# Antibody Fv variants against an Acholeplasmataceae cold shock protein

The target was a cold shock protein from Acholeplasmataceae: MQDKKEQGTCRWFSKDKGYGFIISADGKDIFVHYSSIQTEVFGRKTLNENDKVEFTVKEGDRGAQAVDVVVVNE

The starting Fv, numbered sequentially along each chain, was: VH: QITLKESGPTLVKPTQTLTLTCTFSGFSLDNDLVGLSWIRQPPGKALEWLASIDYDDYKSNNPSLKSRLTVTKDTSKNQVVLTMTNMDPVDTATYYCARKDFGVPDHDAFDIWGQGTLVTVSS VL: DIQMTQSPSSLSTSVGDRVTITCRASQDIRHFLAWYQQKPGKAPKLLIYAADKLESGVASRFSGSGSGTDFTFTISSLQPEDVATYFCQQSWESPLTFGQGTKLEIK

Here is the predicted structure of the unmutated complex.
Amino acid sequence: MQDKKEQGTCRWFSKDKGYGFIISADGKDIFVHYSSIQTEVFGRKTLNENDKVEFTVKEGDRGAQAVDVVVVNE
Amino acid sequence: QITLKESGPTLVKPTQTLTLTCTFSGFSLDNDLVGLSWIRQPPGKALEWLASIDYDDYKSNNPSLKSRLTVTKDTSKNQVVLTMTNMDPVDTATYYCARKDFGVPDHDAFDIWGQGTLVTVSS
Amino acid sequence: DIQMTQSPSSLSTSVGDRVTITCRASQDIRHFLAWYQQKPGKAPKLLIYAADKLESGVASRFSGSGSGTDFTFTISSLQPEDVATYFCQQSWESPLTFGQGTKLEIK
């Protein structure tokens, strides 16, 4: 299990659905659930489209997800 | 093999509370990046999304049904339960349980459906 | 709520013909559009997700295209087993909403 910090960009995130996707620096789409976001916007764990983020990839049984997600550049 | 099966009463009187159970197999609602939803279809009409619950217990409800809906999961029994209060004849429909698989990039559709259960609301 | 409007509401054509069904969203839903097939008395079956991606195990004669508000579903060569009602569905925002369906029949 890798515990490396990676960088990427929020491709989309829906506060209504509570999830979205990050595109990593190497071009892969990675699932992100709101509960894995550490950055808050107006008191809610969320991301905006095109936010630059740092995160760790957690490999699961049915796929990878982003955890410890933090918006960078402010 | 992945399966979903809806169970519960087929006849309900107006004002009663409906409880439906979706029993699933072939995946884990705790360990897999998945969500389950309740969707209904009145006879001859379009499908209507009711409620969803995911692996991390995030819940969402159709706002047009306000507080009538409660969705819960019991992962030790591989079940998701829908409760819908104050039933009315217009709620007569086939009720489906359906799955989303978040592990597939950009997949945000219902890949597996139960067979559905018809619930008739009549006095 | 995002309204999904399908056209046509019904369609009758011949085996081997190309079938085209359109779906219009009342506002921009990006690529968050799915197409389902439903036969009488059966649950829907997912065919296309993310507007243009074929679901695993689905025949290659089915395809989708579009983004934003205008989407198209195509059957390249109609087969007898394709008689069904077809629905689009948006998943961009809650509540998730479905088109009213297109009933496809064979002459």

All structures and binding effects here are computed predictions that only experiments could confirm.

## Step 1: VH L33Q + VL S91E

VH Leu33 in CDR-H1 lay against the target's Phe31 and Gln65, and the backbone of VL Ser91 in CDR-L3 hydrogen-bonded to target Lys17. With glutamine and glutamate substituted, predicted affinity fell, so the starting design remained the template. No reliable pose emerged, though glutamine may suit the Phe31 ring less than leucine does.

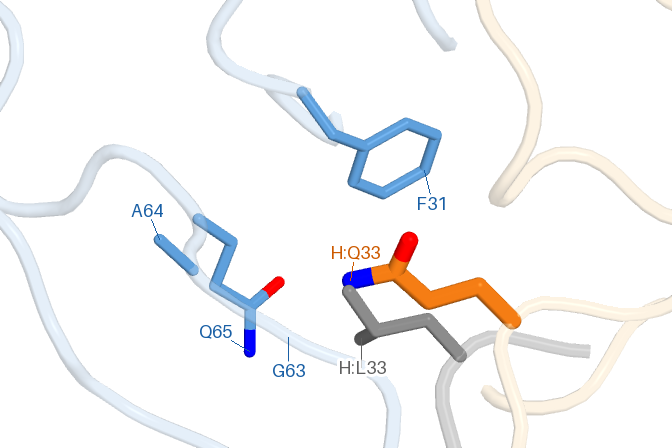
VH L33Q near target Phe31 and Gln65, with the old side chain gray, the new one orange and target residues blue. Dashes in these pictures mark polar contacts in a single prediction; the text follows the consensus of the predictions, so the two can differ.

## Step 2: VH G35I + Y55W

VH Gly35 had no lasting contact, while Tyr55 in CDR-H2 met target Phe31 and His33 and hydrogen-bonded to Gln65. Computed binding was essentially unchanged, and the template stayed. VH Ile35 reached target Tyr19, and VH Trp55 kept the ring contacts but lost the hydrogen bond, so gain and loss may have cancelled.

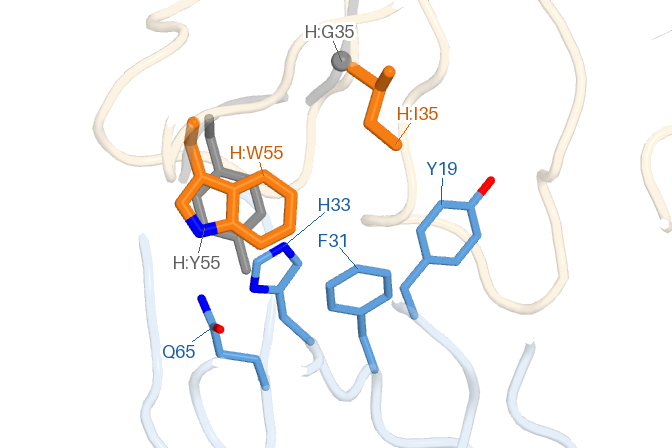
VH G35I + Y55W with target Tyr19, Phe31, His33 and Gln65.

## Step 3: VH D32E + F102Y

VH Asp32 rested against target Arg62, and VH Phe102 in CDR-H3 against target Tyr19 and Phe31. This conservative pair came out behind in the prediction. Its pose was uncertain, leaving the cause unexplained.

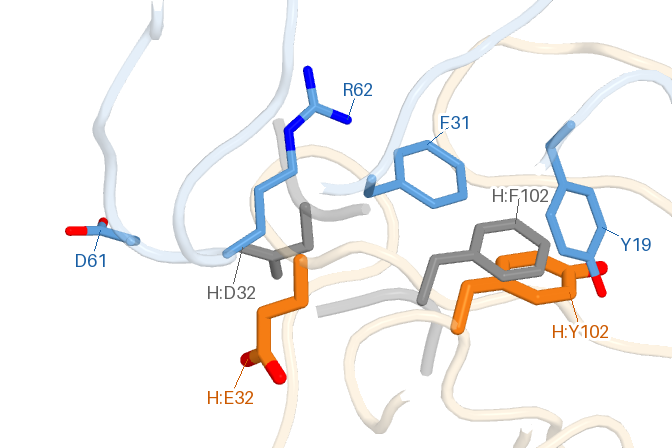
VH D32E + F102Y with target Tyr19, Phe31 and Arg62.

## Step 4: VH P105G + VL H31Y + VL S94T

VH Pro105 packed against target Asp29, while VL His31 and Ser94 grazed target Arg11 and Asp16, respectively. Predicted affinity rose sharply, and this variant became the template. VL Thr94 now packed against target Asp16, and VH Asp106 against target Trp12 and Phe21. Glycine may have let CDR-H3 settle onto these rings, although no mutation was tested alone.

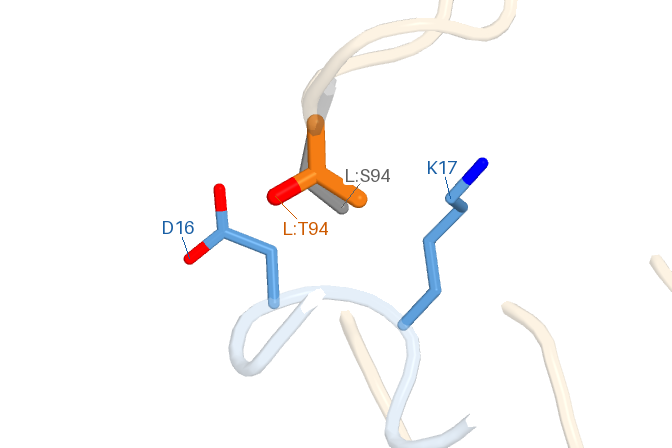
VL S94T with target Asp16 and Lys17.

## Step 5: VH G26K + VL F32M

The VH Gly26 backbone hydrogen-bonded to target Arg62, and VL Phe32 in CDR-L1 lay on target Trp12. Computed binding went up, and both mutations were kept. VH Lys26 only brushed Arg62, VL Met32 stayed on Trp12, and VH Asp108 replaced Asp106 in packing against that ring. Flexible methionine may have eased the fit there.

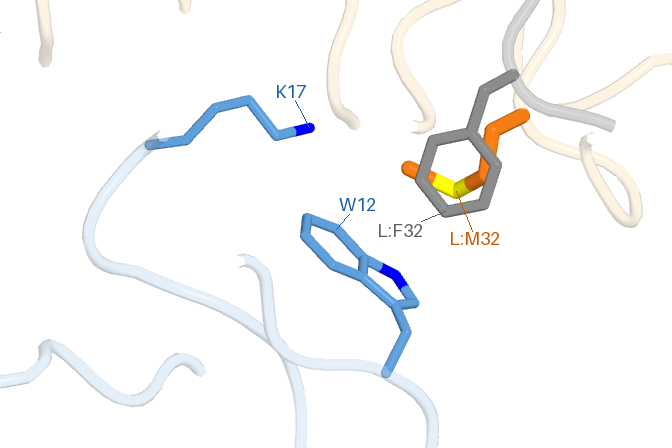
VL F32M with target Trp12 and Lys17.

## Step 6: VH Y55I + VH F102P + VL R30Y

VH Tyr55 and Phe102 together covered target Tyr19, Phe31 and His33, and VL Arg30 formed a salt bridge with target Glu49. Predicted affinity fell steeply. The complex could not be modelled reliably, but removing two rings and a charge plausibly stripped away important contacts.

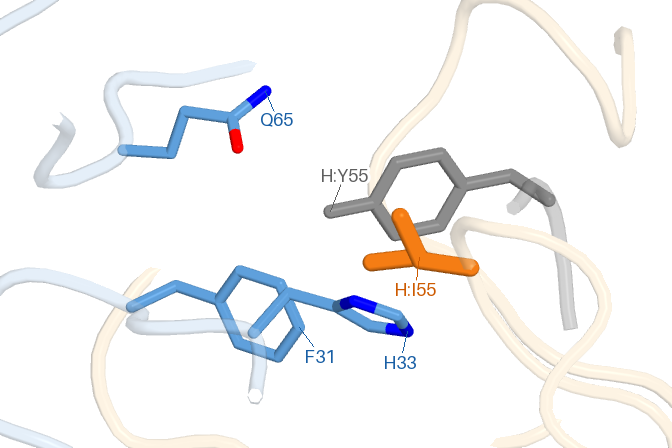
VH Y55I, overlaid on the template's pose, with target Phe31, His33 and Gln65.

## Step 7: VH G35L + D56A

VH Gly35 still lacked a partner, while VH Asp56 touched target His33 and hydrogen-bonded to target Ser35. The variant came out ahead in the prediction and became the template. VH Leu35 reached target Tyr19, and VH Ala56 held His33 without the Ser35 bond. VH Phe102 also gained target Phe21, and VL Tyr31 bonded to target Trp12. Better burial of the target's aromatic rings probably outweighed the lost bond.

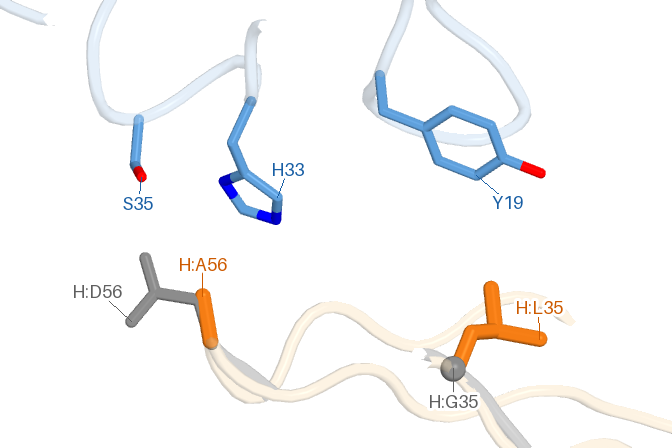
VH G35L + D56A with target Tyr19, His33 and Ser35.

## Step 8: VH L33W + VL R30Y

VH Leu33 sat against target Phe31, Gly63 and Gln65, and VL Arg30 paired with target Glu49. Computed binding went down substantially. VH Trp33 spread toward target Lys58, Glu59 and Gly60 but left Phe31, and the salt bridge vanished. CDR-H3 also lost contacts with target Trp12 and Phe21, suggesting that the wider reach cost central interactions.

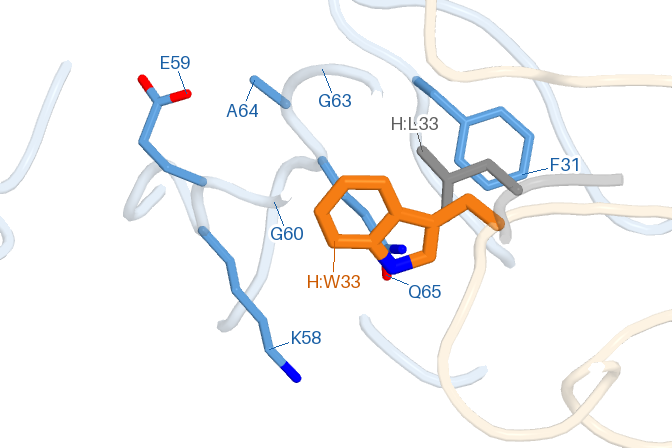
VH L33W with target Phe31, Lys58, Glu59, Gly60 and Gln65.

## Step 9: VH L35V + VH A56L + VL Y31L

VH Leu35 touched target Tyr19, VH Ala56 touched target His33, and VL Tyr31 hydrogen-bonded to target Arg11 and Trp12. The prediction put this variant far behind. Both VH replacements kept their partners, but VL Leu31 had none, and VH Tyr58 lost its bond to target Asp16. The missing hydrogen bonds were a likely cause.

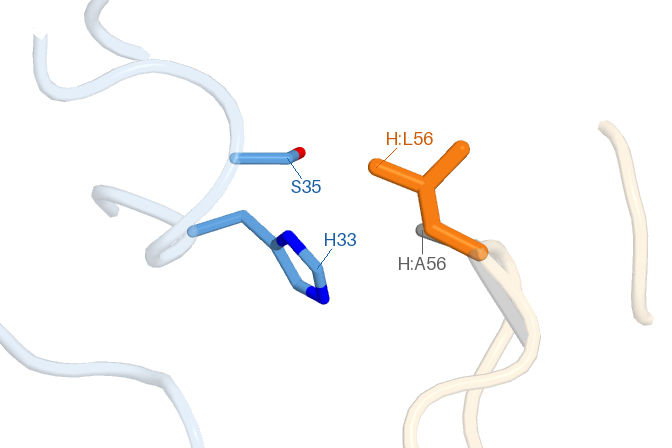
VH A56L with target His33 and Ser35.

## Step 10: VH D32P + S60F

VH Asp32 lay against target Arg62, and VH Ser60 skimmed target Asp16. A large fall in predicted affinity followed, with no dependable pose. Proline may have distorted CDR-H1, or phenylalanine may have crowded the Asp16 loop.

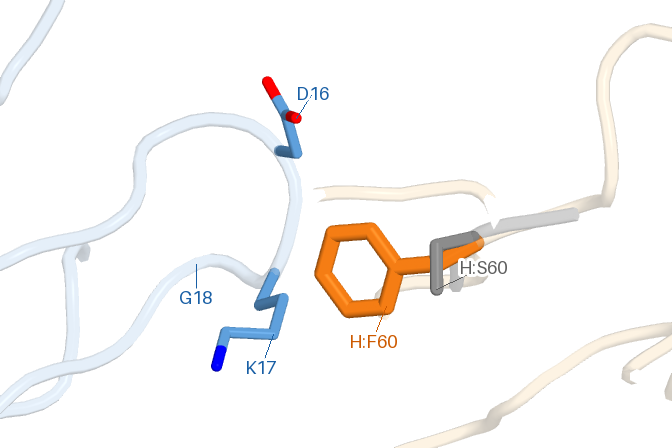
VH S60F, overlaid on the template's pose, with target Asp16, Lys17 and Gly18.

## Step 11: VL Y31H + W92L + T94S

VL Tyr31 bonded to target Arg11 and Trp12, VL Thr94 bonded to target Asp16, and VL Trp92 loosely bordered target Trp12, Ser14, Lys17 and Glu49. Computed binding went down. All three replacements made only glancing contact, suggesting that the tyrosine and threonine hydrogen bonds had been useful.

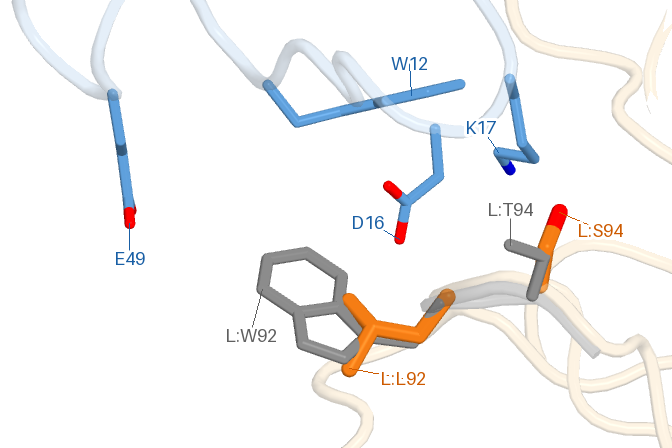
VL W92L + T94S with target Trp12, Asp16, Lys17 and Glu49.

## Step 12: VH N31W + L33T

The VH Asn31 backbone bonded to target Arg62, and VH Leu33 contacted target Phe31, Gly63 and Gln65. The pair came out behind in the prediction. VH Trp31 found no stable partner and the shorter Thr33 missed target Gly63, probably loosening CDR-H1's hold.

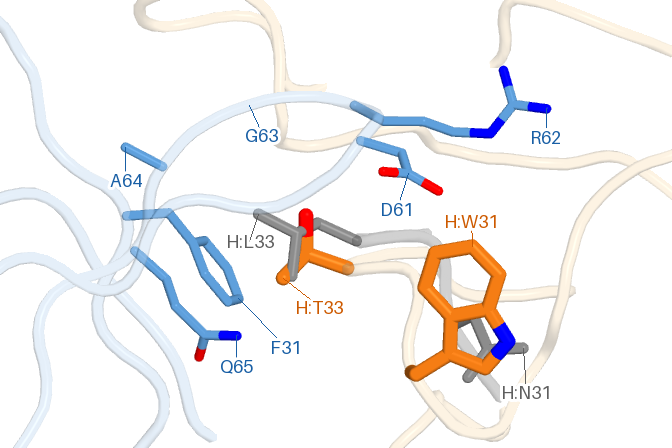
VH N31W + L33T with target Phe31, Arg62, Gly63 and Gln65.

## Step 13: VH L33Y + VH D106G + VL Y31V

VH Leu33 lay on target Phe31, while VH Asp106 and VL Tyr31 both made polar contacts with target Arg11 and Trp12. Predicted affinity fell sharply. VH Tyr33 kept leucine's contacts, but VH Gly106 and VL Val31 lost the polar ones, including a salt bridge to Arg11. Those losses seemed the likelier cause.

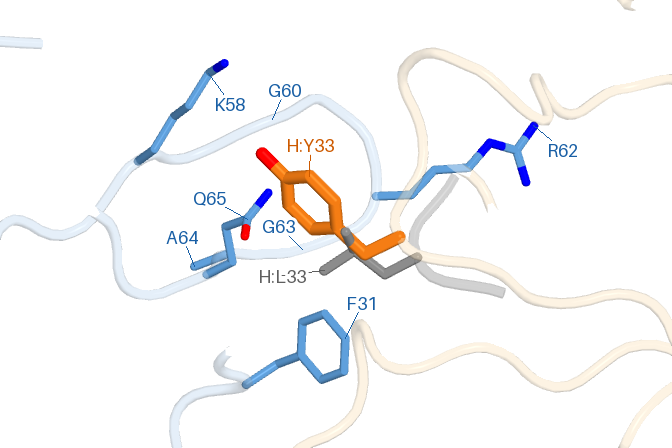
VH L33Y with target Phe31, Gly63, Ala64 and Gln65.

## Step 14: VH N31T + D54W

VH Asn31 bonded through its backbone to target Arg62, and VH Asp54 hydrogen-bonded to target His33. Computed binding went down steeply. The pose changed, with VH Trp54 against Arg62 and VH Thr31 disengaged, perhaps because tryptophan could not fit beside His33.

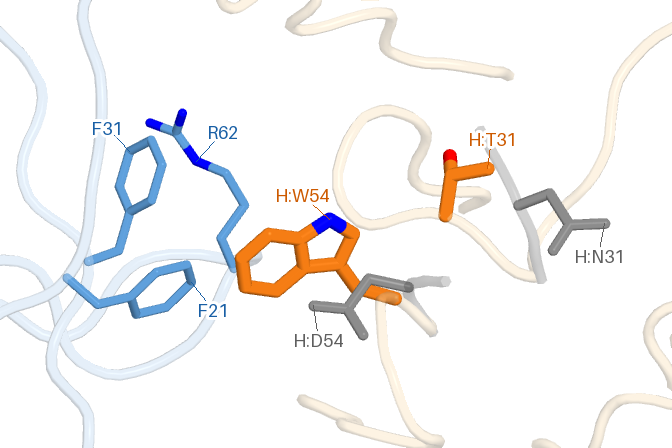
VH N31T + D54W with target Phe21, Phe31 and Arg62, the template overlaid on the new pose.

## Step 15: VH Y58A + G105L

VH Tyr58 hydrogen-bonded to the target backbone at Lys15 and Asp16 and packed against Lys17, Gly18 and Tyr34. VH Gly105 grazed target Phe21. The variant finished far behind in the prediction. VH Ala58 retained only Tyr34, VH Leu105 met target Asp29, and VH Phe102 and Asp106 left Phe21. Both the lost tyrosine and a bulkier CDR-H3 may have contributed.

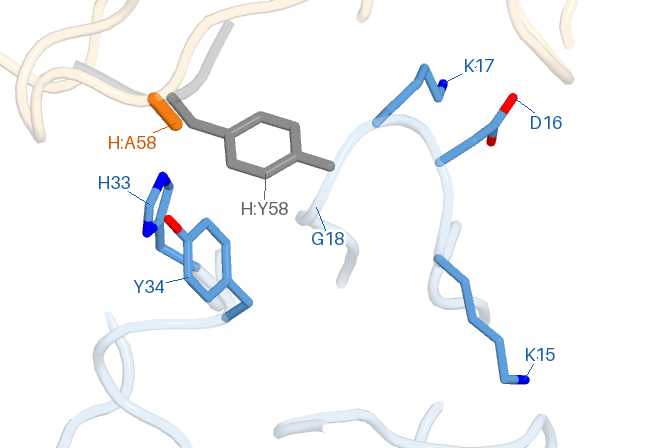
VH Y58A with target Lys15, Asp16, Lys17, Gly18 and Tyr34.

## Step 16: VH L33G + VH D106N + VL R30K

VH Leu33 covered target Phe31, while VH Asp106 and VL Arg30 formed salt bridges with target Arg11 and Glu49, respectively. Predicted affinity fell. VH Gly33 lost Phe31 and both bridges disappeared, but VH Asn106 still hydrogen-bonded to target Trp12, which may have limited the damage.

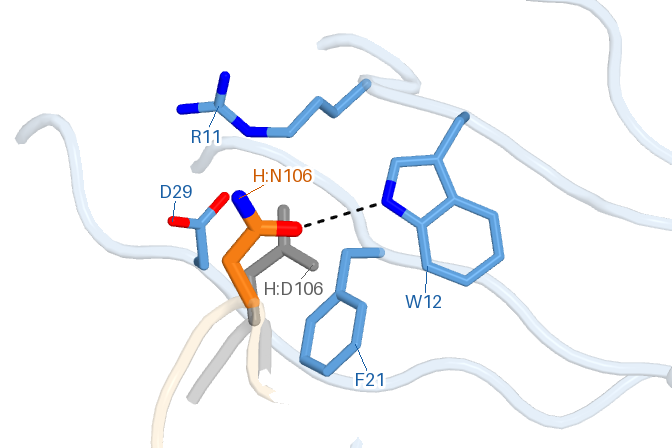
VH D106N with target Arg11, Trp12, Phe21 and Asp29.

## Step 17: VH K100G + VL Y31N

VH Lys100 hydrogen-bonded to target Tyr19 near the like-charged target Lys17, and VL Tyr31 bonded to target Arg11 and Trp12. Computed binding went down greatly, and no trustworthy pose was found. Any relief of repulsion was perhaps outweighed by lost bonds or a floppier CDR-H3.

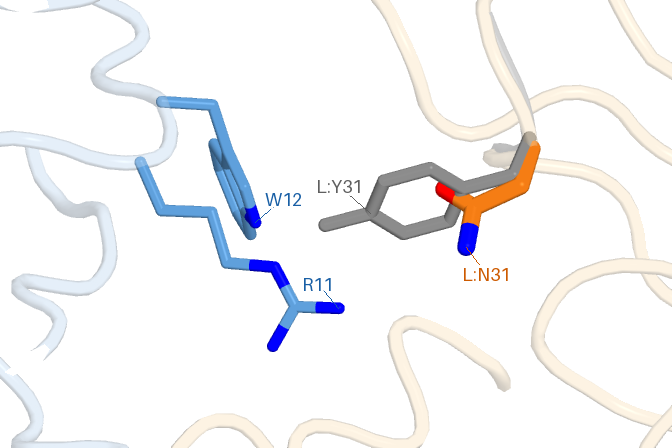
VL Y31N, overlaid on the template's pose, with target Arg11 and Trp12.

## VH G26K + G35L + D56A + P105G with VL H31Y + F32M + S94T

The best design combined steps 4, 5 and 7 and came out far ahead of the start in the prediction, with a confidently modelled interface: VH: QITLKESGPTLVKPTQTLTLTCTFSKFSLDNDLVLLSWIRQPPGKALEWLASIDYADYKSNNPSLKSRLTVTKDTSKNQVVLTMTNMDPVDTATYYCARKDFGVGDHDAFDIWGQGTLVTVSS VL: DIQMTQSPSSLSTSVGDRVTITCRASQDIRYMLAWYQQKPGKAPKLLIYAADKLESGVASRFSGSGSGTDFTFTISSLQPEDVATYFCQQSWETPLTFGQGTKLEIK

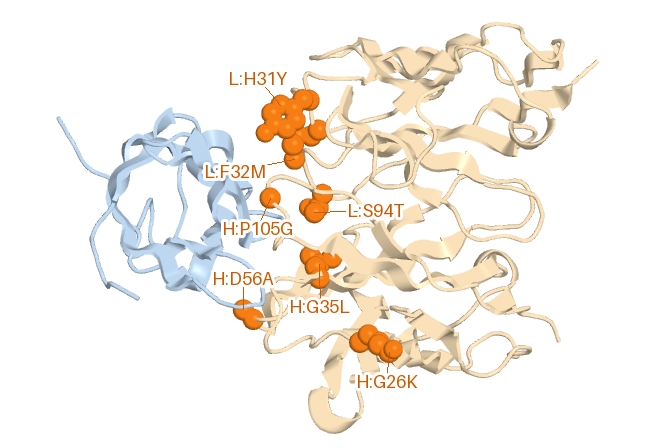
The final complex, with the target pale blue, the binder pale orange and side chains differing from the start as orange spheres.

The predictions favored hydrophobic cover for the target's aromatic residues: leucine at VH 33 and 35, rings at VH 55 and 102, and methionine at VL 32. Around these, they favored hydrogen bonds from VH Asp54, Tyr58 and Lys100 and VL Tyr31 and Thr94. Charges were matched by VH Asp106, VH Asp108 and VL Arg30, facing target Arg11, Lys17 and Glu49, respectively. Small residues suited VH 56 and 105.

Because mutations always came in groups, these single-position preferences remained inferences. Overall, the predictions favored avoiding bulky rings at VH 33 and 54, proline at VH 32 and 102, and replacements that gave up salt bridges or the hydrogen bonds of VH Tyr58 and VL Tyr31.